Scientist: The target is a bacterial protein listed as dynein gamma chain protein, with this sequence: MCTNGINTGQFEQMIDQIDDHIKLERRWAHTLAHNASDAGFETVGEKLHQVQALLDEVRATLDDAKDALEDDAQNASGVTVSLV

The starting minibinder is: SNKGLSPSEKISLLIVAQHLSFILFFVKNGEDLSEKSVKELIEELEDLAEFAKKHSGSTEAVDLIKEVIDALKNGEPKEVIIELIERAIEYLES

Computed backbone of the complex, before any changes:
């Protein structure tokens, strides 16, 4: 796919970094939700659990992007880059 | 202190510092270090160490985070945990 600029490995690495960052945010949202509920802030806790669920959807979409990248790379594998 | 890192690697270290700052805030502001709380903090710190290792390659950052983990596992006082986290943040933001 991106043989002359950003190759598929570089795309995958950048997507992985986004996904790993979202994993950190998801865990923090879970921690905050737990602490909010423990402090009696039930609505805040519920909203933070909703944030956690939305972040899970973001991670699923990032996985889809990685899958598409690998498939696109396979479809483009016959593309020859002639280097001088 | 972090000379030679790519912009992406530097940003990764700042992300770690931000999450350590969140942990620091909660530890400082009355979070009891119960067995449950310690377990949750260790899990969060382990994820941070893996993030730092994978995305920055900084062995220094990983070692500093593991020092916090070790102190938590050893039951060190809250004040020691705070000092270790503050030291890690200072390094990561340098």

All structures and binding effects here are computed, and would need experiments to confirm them.

How does the binder mutant S8L/E44N affect binding?

Colleague: Predicted binding improves greatly, making this the working design. The starting binder cannot be placed reliably on the target, but this one can. On its first helix, L8 lies against target Q13, M14 and Q17, with a backbone hydrogen bond to Q17. On its second, N44 meets target R27 and W28 and hydrogen bonds to W28 and T31. Either mutation, or both, could be responsible.

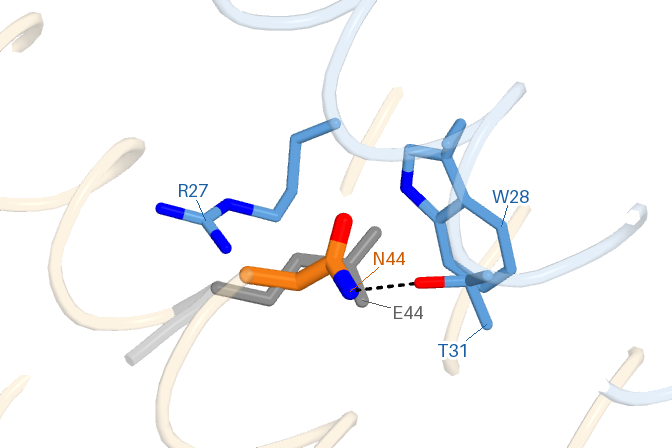
E44N beside target R27, W28 and T31, with the old side chain gray, the new one orange and target residues blue. In every panel, a dashed line is a polar contact in that particular model; only those that persist from model to model count as bonds in the text.

Scientist: True or false: N44Y weakens binding.

Colleague: True, it is predicted to become much weaker. Tyrosine still touches target R27 and W28 but loses both hydrogen bonds. Binder I23 and F26 also leave W28, and L8 loses its backbone bond to target Q17. The ring may be too bulky for a spot that suits a small amide.

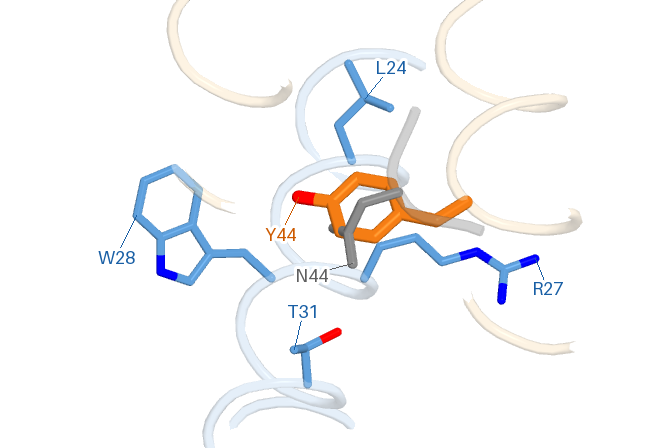
N44Y with target L24, R27, W28 and T31.

Scientist: Is D47H expected to keep, gain or lose binding?

Colleague: It is likely to lose a great deal. Binder D47, on the second helix, forms a salt bridge with target R27, whereas histidine only rests against it. Binder N44 loses contact with R27 too, and E50 loses its bridge to target K23. This basic patch appears to want a negative charge.

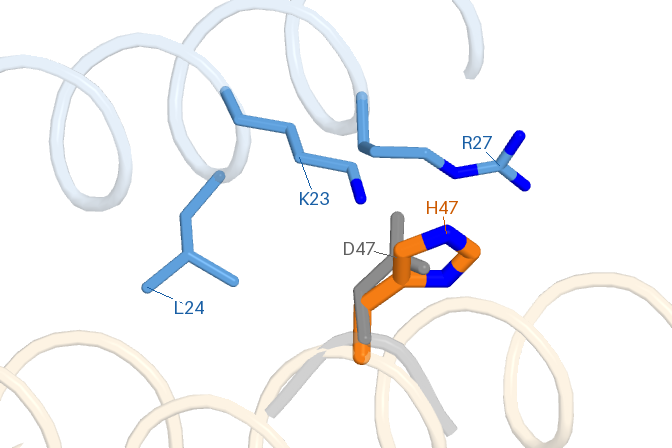
D47H with target K23, L24 and R27.

Scientist: Is F22W/N44E an improvement on the working design?

Colleague: No, it is predicted to be a large step backward. On the first helix, W22 keeps phenylalanine's contact with target W28 and also reaches E25. Binder E44 hydrogen bonds to target T31 but no longer to W28. Despite some added packing elsewhere, binder E50 and H55 lose polar links to target K23 and Q17, respectively. The larger side chains may shift the helices, though their effects cannot be separated.

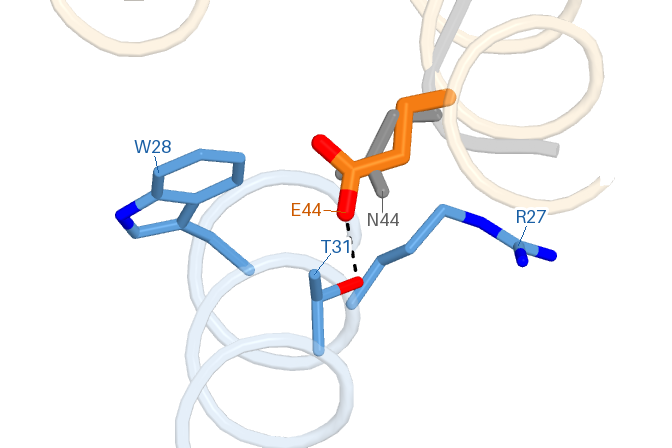
N44E with target R27, W28 and T31.

Scientist: Would H19Q disrupt binding?

Colleague: No, it enhances predicted binding and joins the working design. Like histidine, this first-helix glutamine touches target L24 and hydrogen bonds to E25, but it adds a bond to W28. Binder F26 also reaches target L32. The flexible amide seems to fit well enough to offset two lost hydrogen bonds, from binder N44 to target W28 and from binder L8 to target Q17.

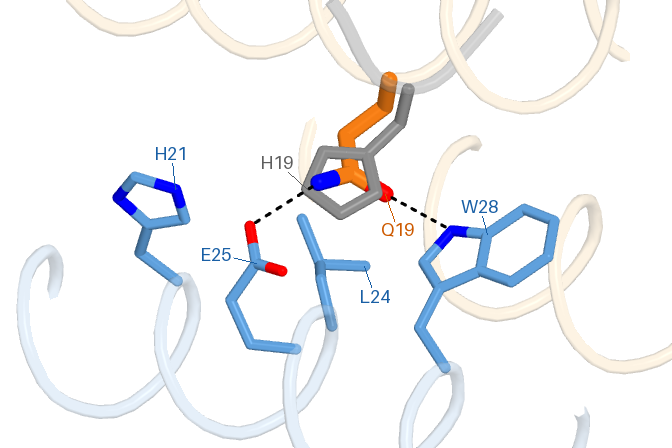
H19Q with target H21, L24, E25 and W28.

Scientist: What effect does S12G/E40Y have?

Colleague: Modelled binding improves, and both mutations are carried forward. On the second helix, E40 lies against only target T31, while tyrosine spreads across H30, T31 and H34. Binder position 12 just grazes target Q17 either way, and L8 regains its backbone bond there while leaving target M14. The broader aromatic contact is a plausible cause, but it is not isolated.

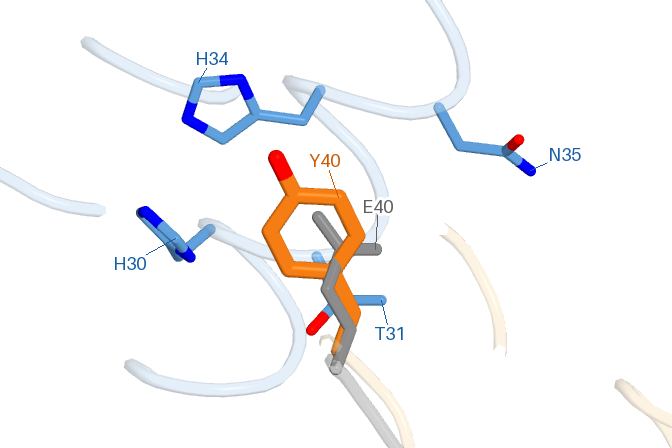
E40Y with target H30, T31, H34 and N35.

Scientist: True or false: I23Y/K36S makes a weaker binder.

Colleague: True, much weaker in the prediction. Tyrosine keeps isoleucine's contact with target W28, but its first-helix neighbours suffer: Q19 loses its hydrogen bond to W28, and F26 leaves target L32. On the second helix, serine gives up lysine's salt bridge to target D38. This pair alone cannot show which change matters.

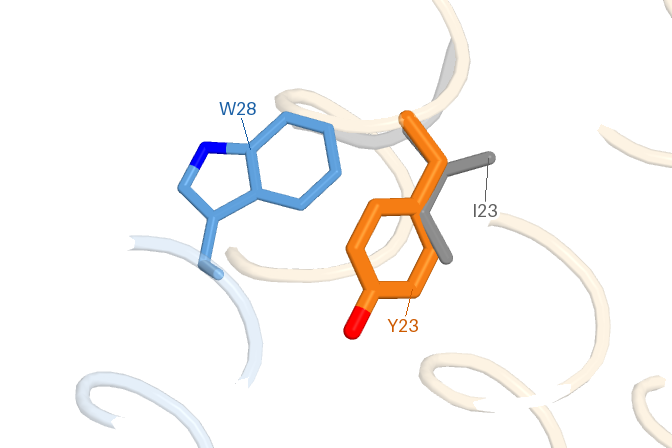
I23Y with target W28.

Scientist: Does K36S alone keep, gain or lose binding?

Colleague: It is likely to keep it, and the working design retains K36. Serine hardly reaches target D38, so that salt bridge looks dispensable. This points to I23Y as the cause of the previous loss, perhaps because its ring crowds the binder residues around target W28.

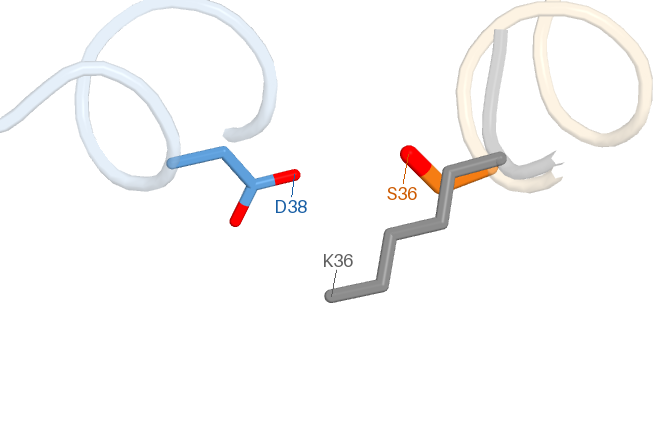
K36S with target D38.

Scientist: Is G30Q predicted to be an improvement?

Colleague: No, it is roughly equal, so G30 stays. This loop glycine has no lasting contact with the target, and glutamine only brushes target N35. Binder L8 also picks up target M14, with no evident benefit.

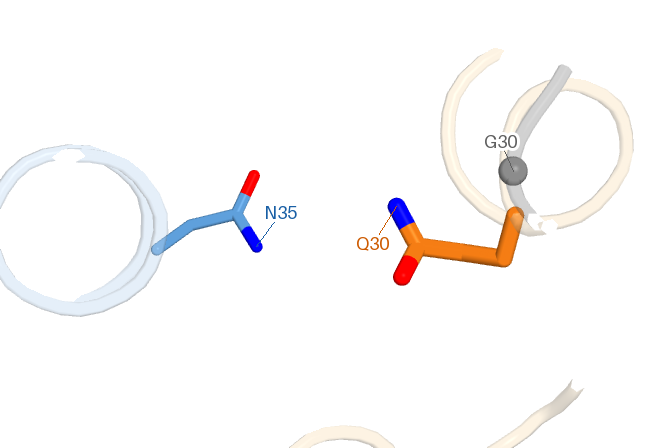
G30Q with target N35.

Scientist: Would L48F/F51I disrupt binding?

Colleague: Yes, predicted binding is severely disrupted, and the binder no longer has a reliable placement. In the working design's second helix, L48 sits against target L24, while F51 covers target Q17, D20, H21 and L24. Both replacements are hydrophobic, so shape probably matters at one or both positions.

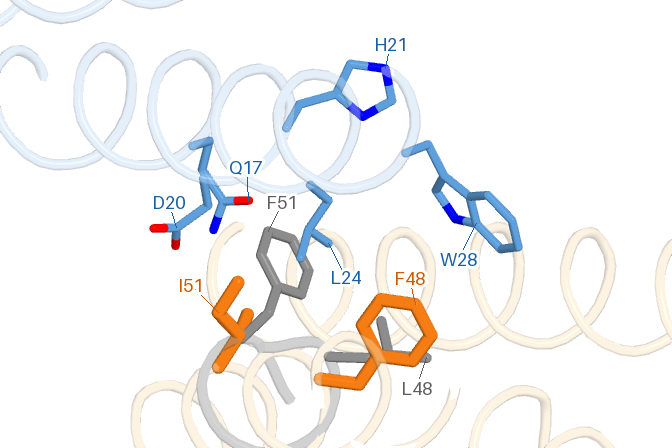
L48F/F51I with target Q17, D20, H21, L24 and W28.

Scientist: Characterise the effect of L8F/F22K.

Colleague: Computed binding suffers badly. Binder F8 keeps the backbone bond to target Q17 but trades packing against Q13 and Q17 for M14. Binder K22 still touches target W28 and gains a salt bridge to E25, while binder Q19 loses its bond to W28. The new charge pair apparently cannot make up for the other changes.

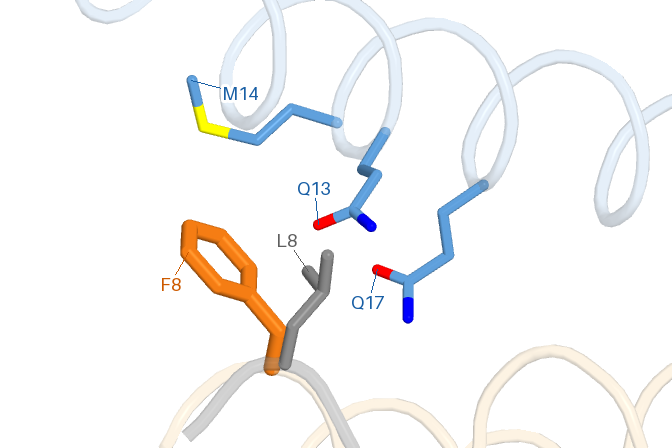
L8F with target Q13, M14 and Q17.

Scientist: True or false: I15T/K54Q weakens binding.

Colleague: True, it is expected to weaken. On the first helix, threonine still meets target H21, though it has less nonpolar surface than isoleucine. On the second, glutamine loses lysine's salt bridges to target D16 and D20, and binder E50 parts from target K23. Lost charge pairing is a reasonable explanation, but I15T may contribute.

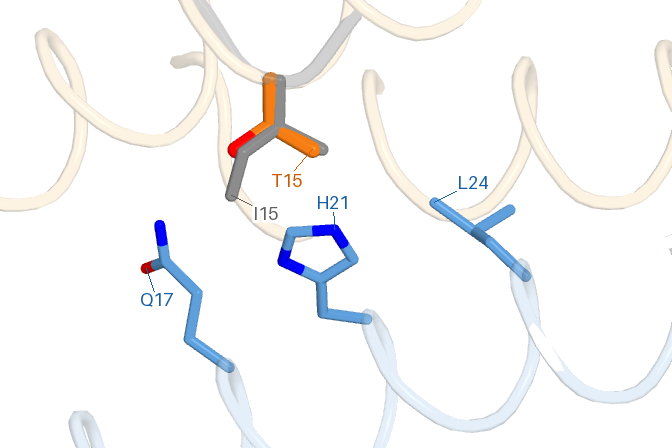
I15T with target Q17, H21 and L24.

Scientist: Should F22K/Y40E keep, gain or lose binding?

Colleague: It is likely to lose binding. Binder K22 again pairs with target E25 and touches W28, but E40 only skims target H30, T31 and H34, which tyrosine covers. Each mutation removes an aromatic ring from the interface, and either could be costly.

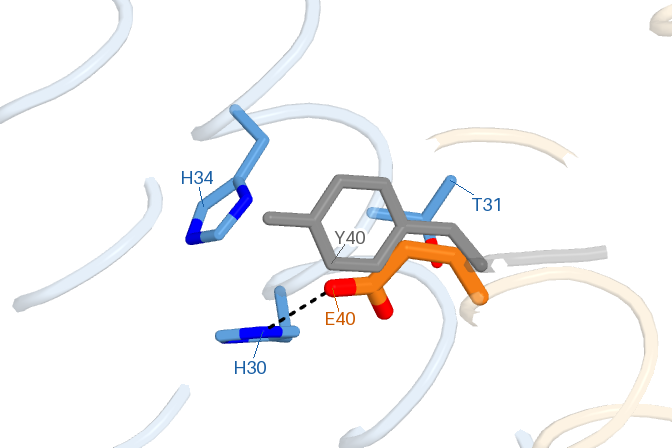
Y40E with target H30, T31 and H34.

Scientist: Does N44T/D47A improve on the working design?

Colleague: No, the prediction is a large step backward. Threonine keeps contact with target W28 but loses R27 and the hydrogen bond to T31. Alanine cannot form aspartate's salt bridge to R27. Binder E43 also stops packing against R27, and E50 loses its bridge to target K23. Together, the shorter side chains seem to undo much of this polar network.

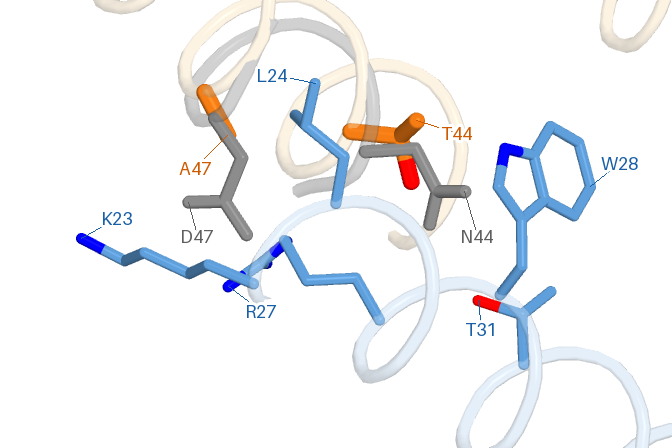
N44T/D47A with target K23, L24, R27, W28 and T31.

Scientist: Would I15L/N44V disrupt binding?

Colleague: Yes, modelled binding falls sharply. Leucine preserves the contact with target H21, and valine those with target R27 and W28, but valine's side chain cannot hydrogen bond to T31. That fits a preference for asparagine, although leucine's different shape may also matter.

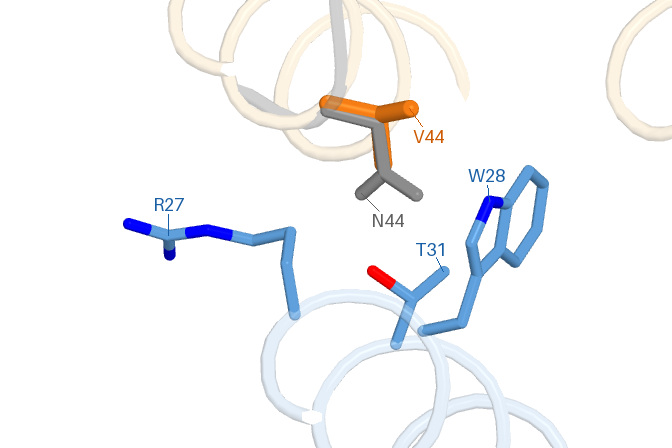
N44V with target R27, W28 and T31.

Scientist: What does L8F/G12P do to binding?

Colleague: Predicted binding suffers greatly. Binder F8 touches target Q13 and M14 but loses both the packing and the backbone bond at Q17. Proline, like glycine, scarcely meets Q17. It could distort the first helix, but the contacts do not establish that.

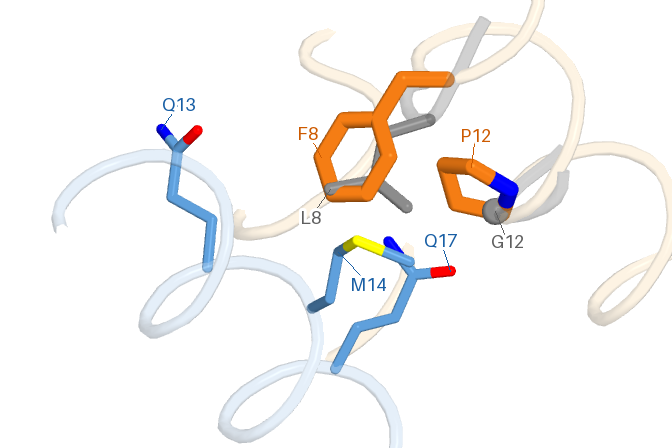
L8F/G12P with target Q13, M14 and Q17.

Scientist: Which design is best overall?

Colleague: The one carrying S8L/S12G/H19Q/E40Y/E44N. It has a confidently modelled interface and is predicted to bind far better than the start. Its sequence is: SNKGLSPLEKIGLLIVAQQLSFILFFVKNGEDLSEKSVKYLIENLEDLAEFAKKHSGSTEAVDLIKEVIDALKNGEPKEVIIELIERAIEYLES

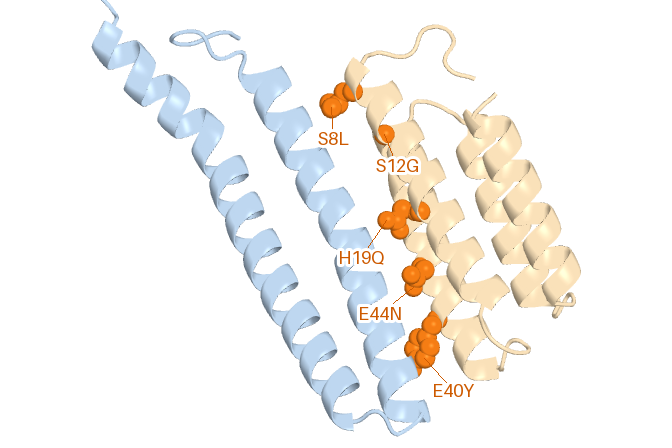
The final complex, with the target pale blue, the binder pale orange and side chains that differ from the start as orange spheres.

Scientist: What does this target want from a binder?

Colleague: The predictions favor two helices combining close packing with well-placed polar groups. On the binder's first helix, that means leucine at 8 against target Q13 and Q17, glutamine at 19 bonding to target E25 and W28, and hydrophobic F22, I23 and F26 around that tryptophan. On the second, they favor tyrosine at 40 across target H30, T31 and H34, asparagine at 44 bonding to T31, and binder L48 and F51 against target L24. An acid at 47 should face target R27, and probably a lysine at 54 should face target D16 and D20. Binder positions 30 and 36 look more tolerant.

The predictions argue against tyrosine at binder positions 23 or 44 and against losing the charge at 47. Phenylalanine at 8, proline at 12, lysine or tryptophan at 22, and reshaping 48 and 51 also look unfavorable, though that evidence comes only from paired mutations.